User: How does this nanobody sit on its target, a bacterial STAS domain-containing protein?

Target: MIERSADRLNVSGAMVMDNARVLLGEGCAQMTKGDVVFDLSAVAEADSSAVAVMLGWLRHAVRIGAKVSFSGVPAGVLSLAELYGITALLPQA

Starting nanobody: QVQLQESGGGLVQPGGSLRLSCTASESIDDLFSMGWYRQISGKERELVARIFIIIDKTDYSDSVKGRFTITRDNTKNTVYLQMNSLKRGDTAVYYCNALSLLGLEPEQIWGQGTQVTVSS

Co-folded model of the target and the binder:
């Protein structure tokens, strides 16, 4: 679930394959030009689809001229990002 | 699925140069990253150089900085690795790598590898 407060998109619950498409769509739909922070501190569960969703948000941001960053990223997601060699694509706020 | 084809490997003397090419079967504009890893015999595959395509930023391992240069030509769906001042320790199989998405999963794509041998 994604709730926007000012320039922050607060992500809560799970980031897993079952809801990845919905999360991707919600984040992209609520994203605006300028700086946007995805706050993942309330994410309780994540698998490799979480990385795919974050990359999808980045792709959309580049397309619309937004600058995204991430905060509170779960340690397991950061480990997966390092494994894929894409930590530099996921700037932390 | 994107396929990668490497070329340009071979035998060269220490201090020599080689240029590797990696051509993707589809446009590279939508890839997140593209670059090279290498596997030195008896060791694990390691990063050499990569371009984060989507943000146009390059990354080099410390062992090759100043000697290797990665560049791209989007019109040919190709990235190049210019390898100068080659050392015997650069002998390895060099693999092209790209990162894309398969549906909602990250997908690493690998070429078949090209041998680089630095020997006198």

Expert: Every structure and binding outcome here is computed, not measured. Numbering runs sequentially along each chain, without an antibody scheme.

In CDR1, Phe32 lies against target Leu55, Arg59 and Leu89. CDR2 gathers hydrophobic side chains around target Leu89, while its Arg50 hydrogen-bonds to the backbone of target Gly85. CDR3 stretches from target Met17, across the helix bearing Ala52, to Tyr84 and Ile86.

User: What does Leu104Phe do in CDR3?

Expert: Leu104 touches target Ala20 and Arg21. The edit is predicted to be helpful, so this design becomes the parent, the running best on which edits are made. Phe104 adds target Met17 and Leu24, probably because its ring covers more nonpolar surface. Binder Gln108 also gains a hydrogen bond to target Leu83's backbone.

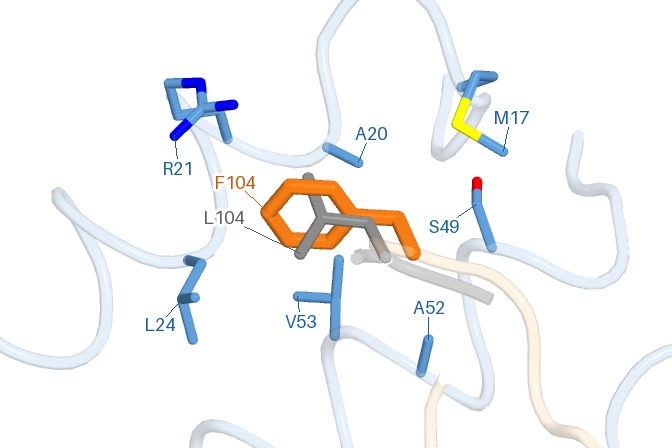
Leu104Phe near target Met17, Ala20 and Leu24, with the old side chain gray, the new orange and target residues blue. These views use one predicted model apiece and draw its polar contacts as dashes; the discussion ignores those that don't recur across predictions.

User: What about Asp30Ile, Ser33Leu and Ile54Leu?

Expert: Asp30's backbone bonds to target Arg59, Ser33 grazes target Ile86, and Ile54 meets target Arg59 and Leu89. Together the edits are predicted to be very harmful. The backbone bond survives, Leu33 makes only glancing contacts, and Leu54 trades target Leu89 for Leu58. Binder Arg50 stops packing against target Gly85, but no single edit can be blamed.

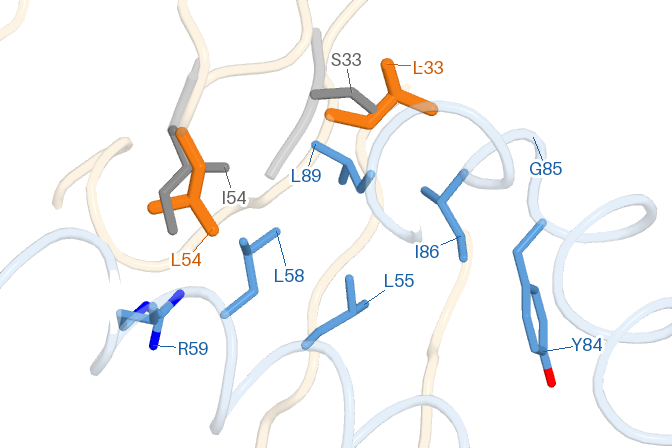
Ile54Leu and Ser33Leu beside target Leu58, Arg59 and Ile86.

User: And Phe32Met with Phe52Lys?

Expert: Phe32 contacts target Leu55, Arg59 and Leu89, and Phe52 covers target Ala88 and Leu89. This pair is predicted to be severely harmful. No reliable pose emerges, so a penalty for putting charge on a hydrophobic patch is only a guess.

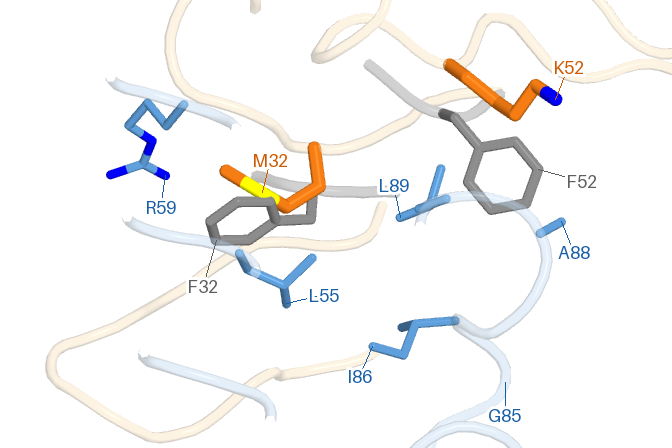
Phe32Met and Phe52Lys around target Leu55, Ala88 and Leu89.

User: How do Ile54Leu, Leu101Val and Pro106Leu fare?

Expert: Ile54 touches target Arg59 and Leu89, Leu101 target Ala52, and Pro106 target Ser48, Val51, Ala52 and Tyr84. The combination is predicted to be helpful, and all three carry forward. Leu54 shifts from target Leu89 to Leu58, Val101 nearly loses contact, and Leu106 exchanges target Ser48 for Leu55. Binder Phe104 adds target Ala52 and Val53. Better hydrophobic packing may outweigh the hydrogen bonds lost by binder Glu105 and Gln108.

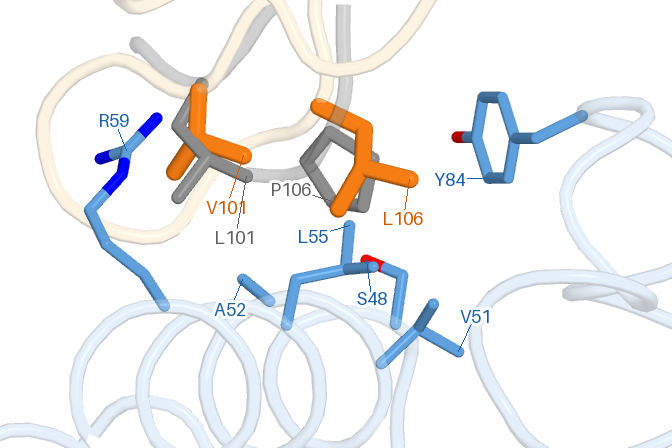
Pro106Leu and Leu101Val near target Val51, Ala52 and Leu55.

User: What happens with Asp30Glu, Ile55Val and Leu106Tyr?

Expert: Asp30's backbone bonds to target Arg59, Ile55 touches target Leu89, and Leu106 sits among target Val51, Ala52, Leu55 and Tyr84. These edits are predicted to be very harmful. Tyrosine might crowd its site, but the modelled placement is too uncertain to tell.

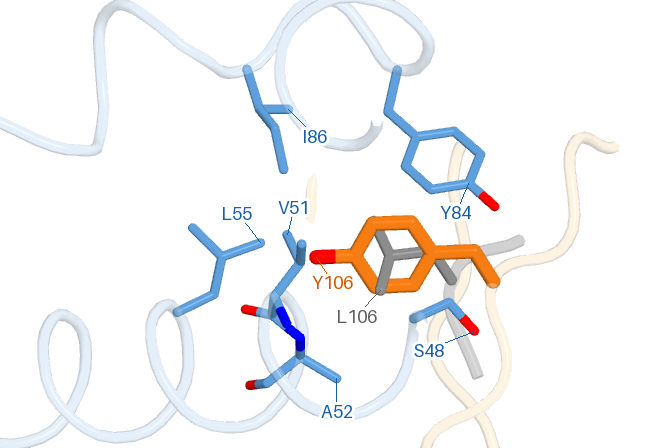
Leu106Tyr among target Val51, Ala52 and Tyr84.

User: And Phe32Met alone?

Expert: Phe32 still rests on target Leu55, Arg59 and Leu89. Replacing it is predicted to be harmless, though no gain, so the parent stays. Methionine loses target Arg59 but keeps both leucines, which may be enough.

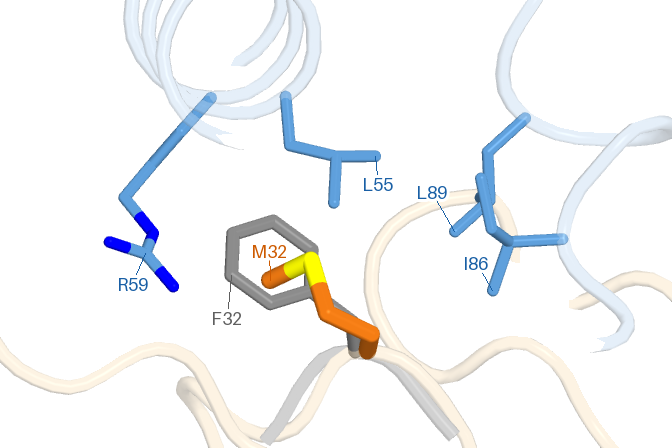
Phe32Met beside target Leu55, Arg59 and Leu89.

User: What about Phe32Leu, Phe52Leu and Phe104Asp?

Expert: Phe32 has those same partners, Phe52 meets target Ile86, Ala88 and Leu89, and Phe104 spans target Met17, Ala20, Arg21, Leu24, Ala52 and Val53. Removing all three rings is predicted to be strongly harmful. Leu32 loses target Arg59, Leu52 only skims the surface, and Asp104 retains just target Ala20. Lost nonpolar coverage is the likely cause.

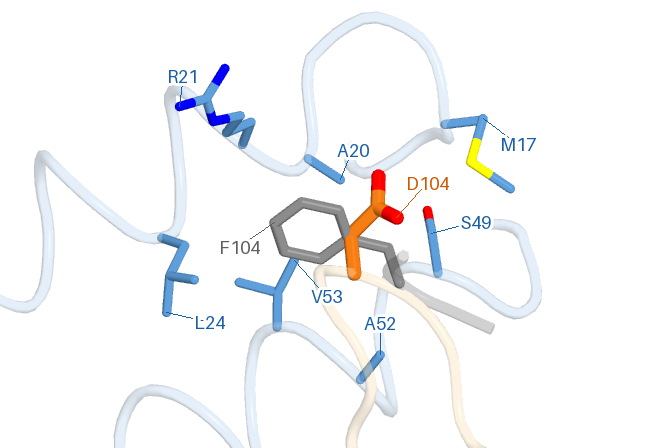
Phe104Asp near target Met17, Ala20 and Leu24.

User: Suppose Phe32Tyr accompanies Phe52Leu?

Expert: Both rings touch target Leu89, with Phe32 also on target Leu55 and Arg59, and Phe52 on target Ile86 and Ala88. The pair is predicted to be helpful and joins the parent. Tyr32 keeps its packing and hydrogen-bonds to target Arg59, as does binder Asp29's backbone. Leu52 releases target Ala88, which binder Ile55 and Lys57 pick up. The added bonds plausibly contribute, though neither edit is isolated.

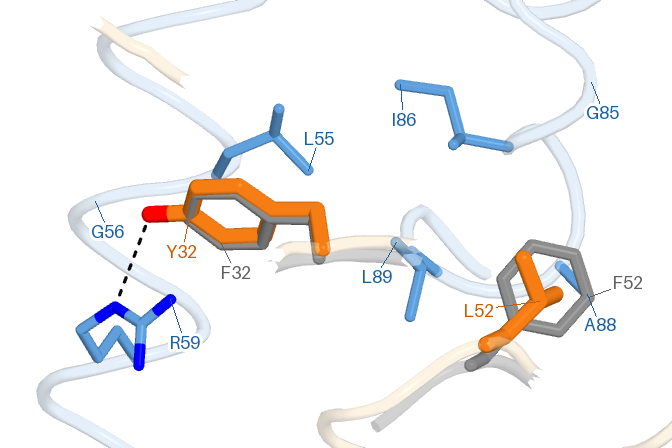
Phe32Tyr and Phe52Leu around target Arg59, Ile86 and Leu89.

User: What does Leu99Tyr do?

Expert: Leu99, in CDR3, lies against target Tyr84 and Ile86. This edit alone is predicted to be very harmful. Tyr99 loses target Ile86, and binder Gln108 leaves target Tyr84, suggesting that the larger side chain fits poorly here.

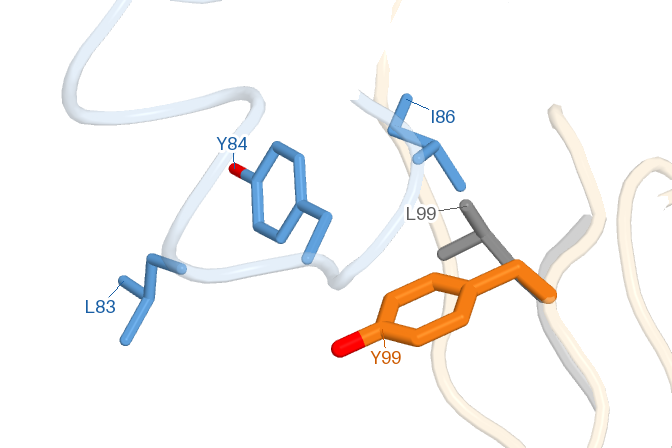
Leu99Tyr beside target Tyr84 and Ile86.

User: And Phe104Arg?

Expert: Phe104 covers target Met17, Ala20, Arg21, Leu24, Ala52 and Val53. Arginine there is predicted to be harmful. It hydrogen-bonds to target Met17's backbone but packs only against that residue and target Ala20. The bond apparently cannot replace the ring's broad contact.

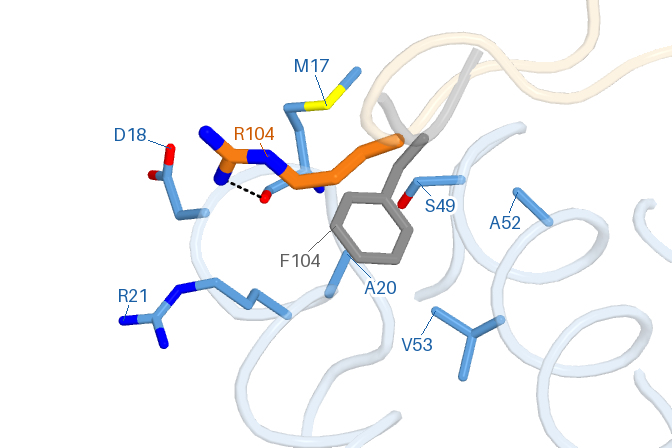
Phe104Arg near target Met17, Ala20 and Arg21.

User: How about Asp30Glu by itself?

Expert: Asp30 bonds to target Arg59 through its backbone. The swap is predicted to be harmless, about level with the parent, and is not kept. Glu30 makes the same bond, presumably because side-chain length matters little to it.

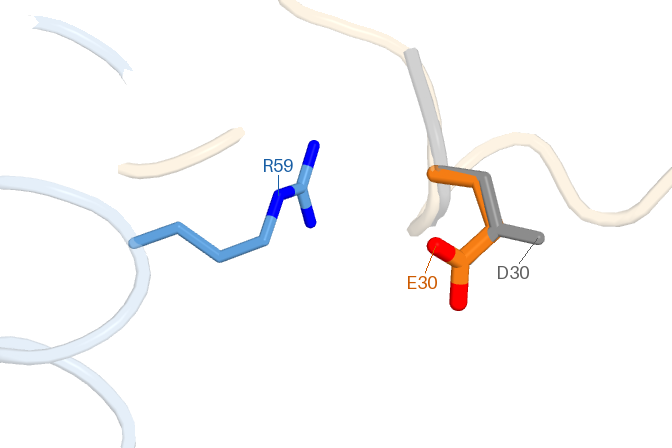
Asp30Glu beside target Arg59.

User: What follows from Ile55Glu, Phe104Trp and Gln108Leu?

Expert: Ile55 touches target Ala88 and Leu89, Phe104 covers its patch around target Ala20 and Ala52, and Gln108 meets target Tyr84. The set is predicted to be highly harmful. Glu55 loses target Ala88, as does binder Lys57; Trp104 loses target Ala52; Leu108 keeps its partner. Charge beside target Leu89 is one possible cause, tryptophan's bulk another.

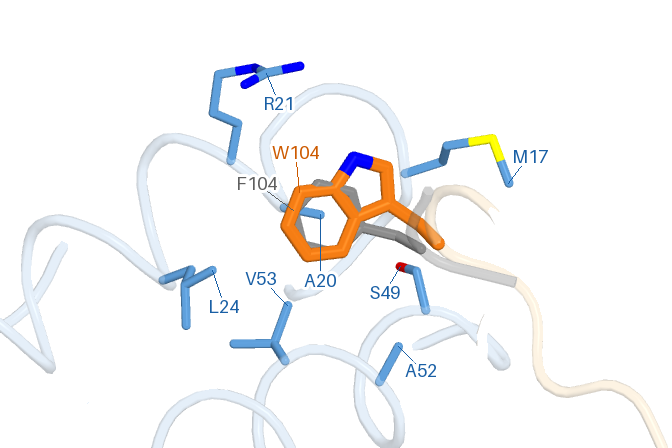
Phe104Trp among target Met17, Leu24 and Ala52.

User: And Tyr32Met, Leu99Phe and Leu106Tyr?

Expert: Tyr32 bonds to target Arg59 and touches target Leu55 and Leu89. Leu99 meets target Tyr84 and Ile86, and Leu106 target Val51, Ala52 and Tyr84. Changing them together is predicted to be very harmful. Phe99 keeps its partners and Tyr106 gains hydrogen bonds to the backbones of target Ser48 and Ala52. However, binder Met32 and Asp29 lack the bonds to target Arg59, which may outweigh those gains.

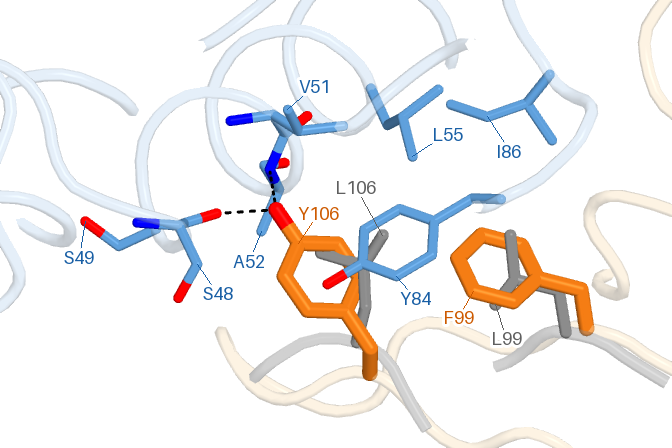
Leu106Tyr and Leu99Phe near target Ser48, Ala52 and Tyr84.

User: What about Leu54Gln with Ile55Met in CDR2?

Expert: Leu54 rests on target Leu58 and Arg59, and Ile55 on target Ala88 and Leu89. The edits are predicted to be severely harmful. Gln54 loses target Leu58, Met55 loses target Ala88, and binder Asp29 and Tyr32 stop bonding to target Arg59. CDR2's packing may therefore help position CDR1.

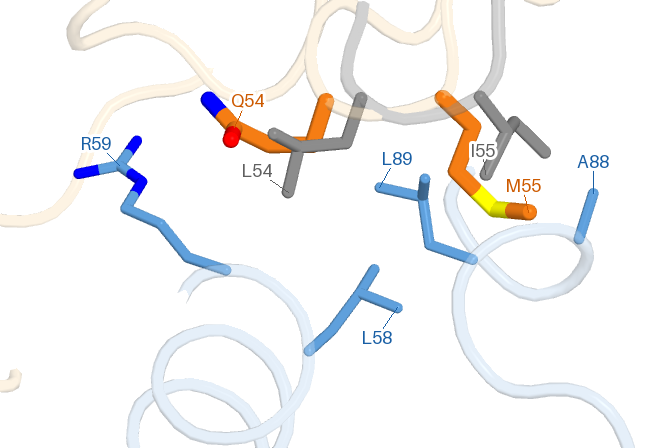
Leu54Gln and Ile55Met beside target Leu58, Arg59 and Ala88.

User: How do Arg50Glu, Lys57Pro and Leu106Ile fare?

Expert: Arg50 bonds to target Gly85's backbone, Lys57 touches target Ala88, and Leu106 meets target Val51, Ala52 and Tyr84. This trial is predicted to be very harmful. Ile106 keeps its partners, but Glu50 loses the bond and Pro57 has no stable contact. Glutamate cannot donate a hydrogen bond as arginine does, and proline may distort CDR2; either could contribute.

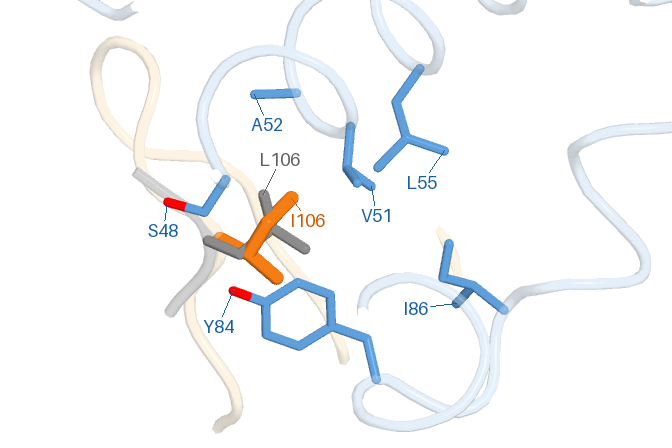
Leu106Ile among target Val51, Ala52 and Tyr84.

User: And Arg50Tyr with Val101Trp?

Expert: Arg50 holds target Gly85, while Val101 only brushes target Ala52 and Leu55. The two aromatics together are predicted to be strongly harmful. Without a dependable pose, contacts cannot explain why.

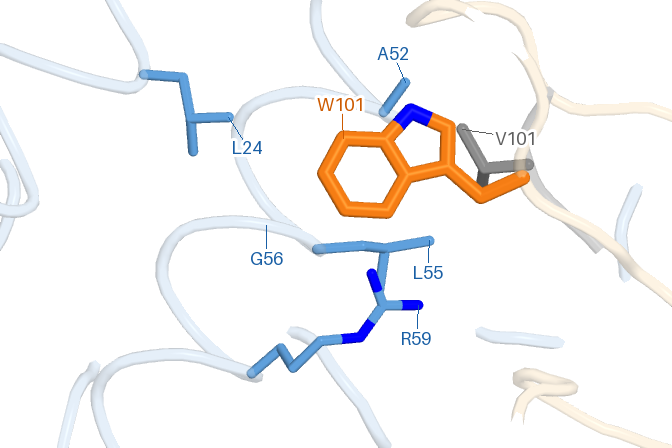
Val101Trp near target Ala52, Leu55 and Gly56.

User: What do Leu31Glu and Val101Ile do?

Expert: Leu31's backbone bonds to target Arg59, and Val101 grazes target Ala52 and Leu55. The pair is predicted to be harmful. Ile101 packs more fully against both, but Glu31 loses the backbone bond, perhaps the greater effect.

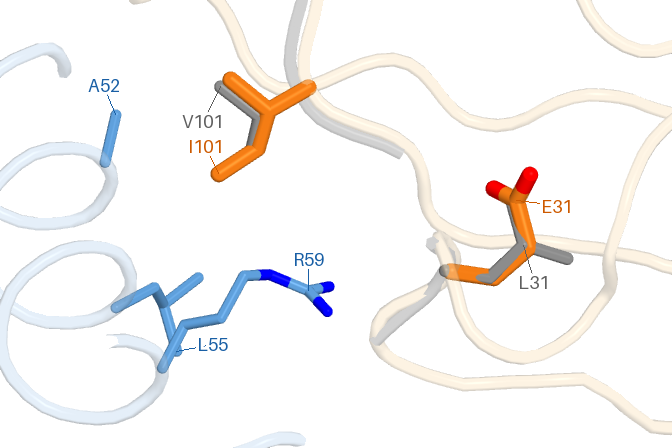
Val101Ile and Leu31Glu beside target Ala52, Leu55 and Arg59.

User: What about Lys57Arg and Glu105Lys?

Expert: Lys57 touches target Ala88, and Glu105 skims target Met17. These edits are predicted to be harmless but bring no advantage, so the parent stands. Arg57 keeps its contact and Lys105 settles against target Met17, suggesting some tolerance at both positions.

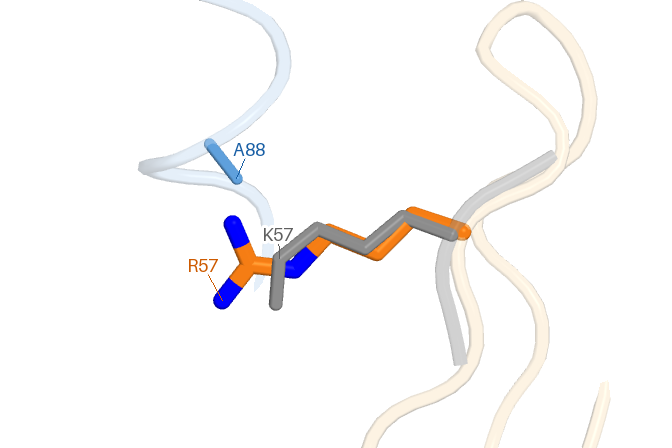
Lys57Arg beside target Ala88.

User: Which design is best overall?

Expert: The one carrying Phe32Tyr, Phe52Leu, Ile54Leu, Leu101Val, Leu104Phe and Pro106Leu. It is predicted to be far better than the start, with a confidently modelled interface.

Final nanobody: QVQLQESGGGLVQPGGSLRLSCTASESIDDLYSMGWYRQISGKERELVARILILIDKTDYSDSVKGRFTITRDNTKNTVYLQMNSLKRGDTAVYYCNALSVLGFELEQIWGQGTQVTVSS

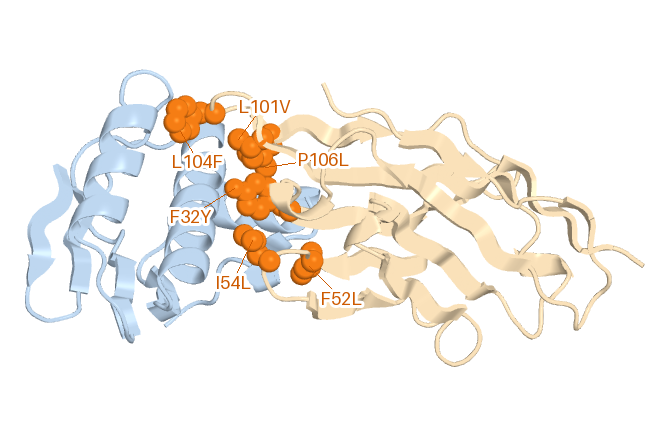
The final complex, with the target pale blue, the binder pale orange and side chains that differ from the start as orange spheres.

User: What does this target want from a binder?

Expert: The predictions favor fitted hydrophobic packing with polar anchors. In CDR3, that means phenylalanine at 104, bridging the target helices bearing Ala20 and Ala52, and leucine at 99 against target Tyr84 and Ile86. Single edits support both choices.

Grouped edits suggest, less certainly, leucine at 106 by target Val51 and Tyr84, and nonpolar side chains at 52, 54 and 55 over target Leu58, Ile86, Ala88 and Leu89. The favored anchors are binder Arg50 on target Gly85, and binder Tyr32 plus the backbone of 29 to 31 on target Arg59.

The predictions argue against charge at 104 and tyrosine at 99. They also disfavor combinations that put polar side chains on CDR2's hydrophobic face, replace binder Arg50, or place large aromatics at 101 or 106. A new hydrogen bond looks most useful when the surrounding contacts survive.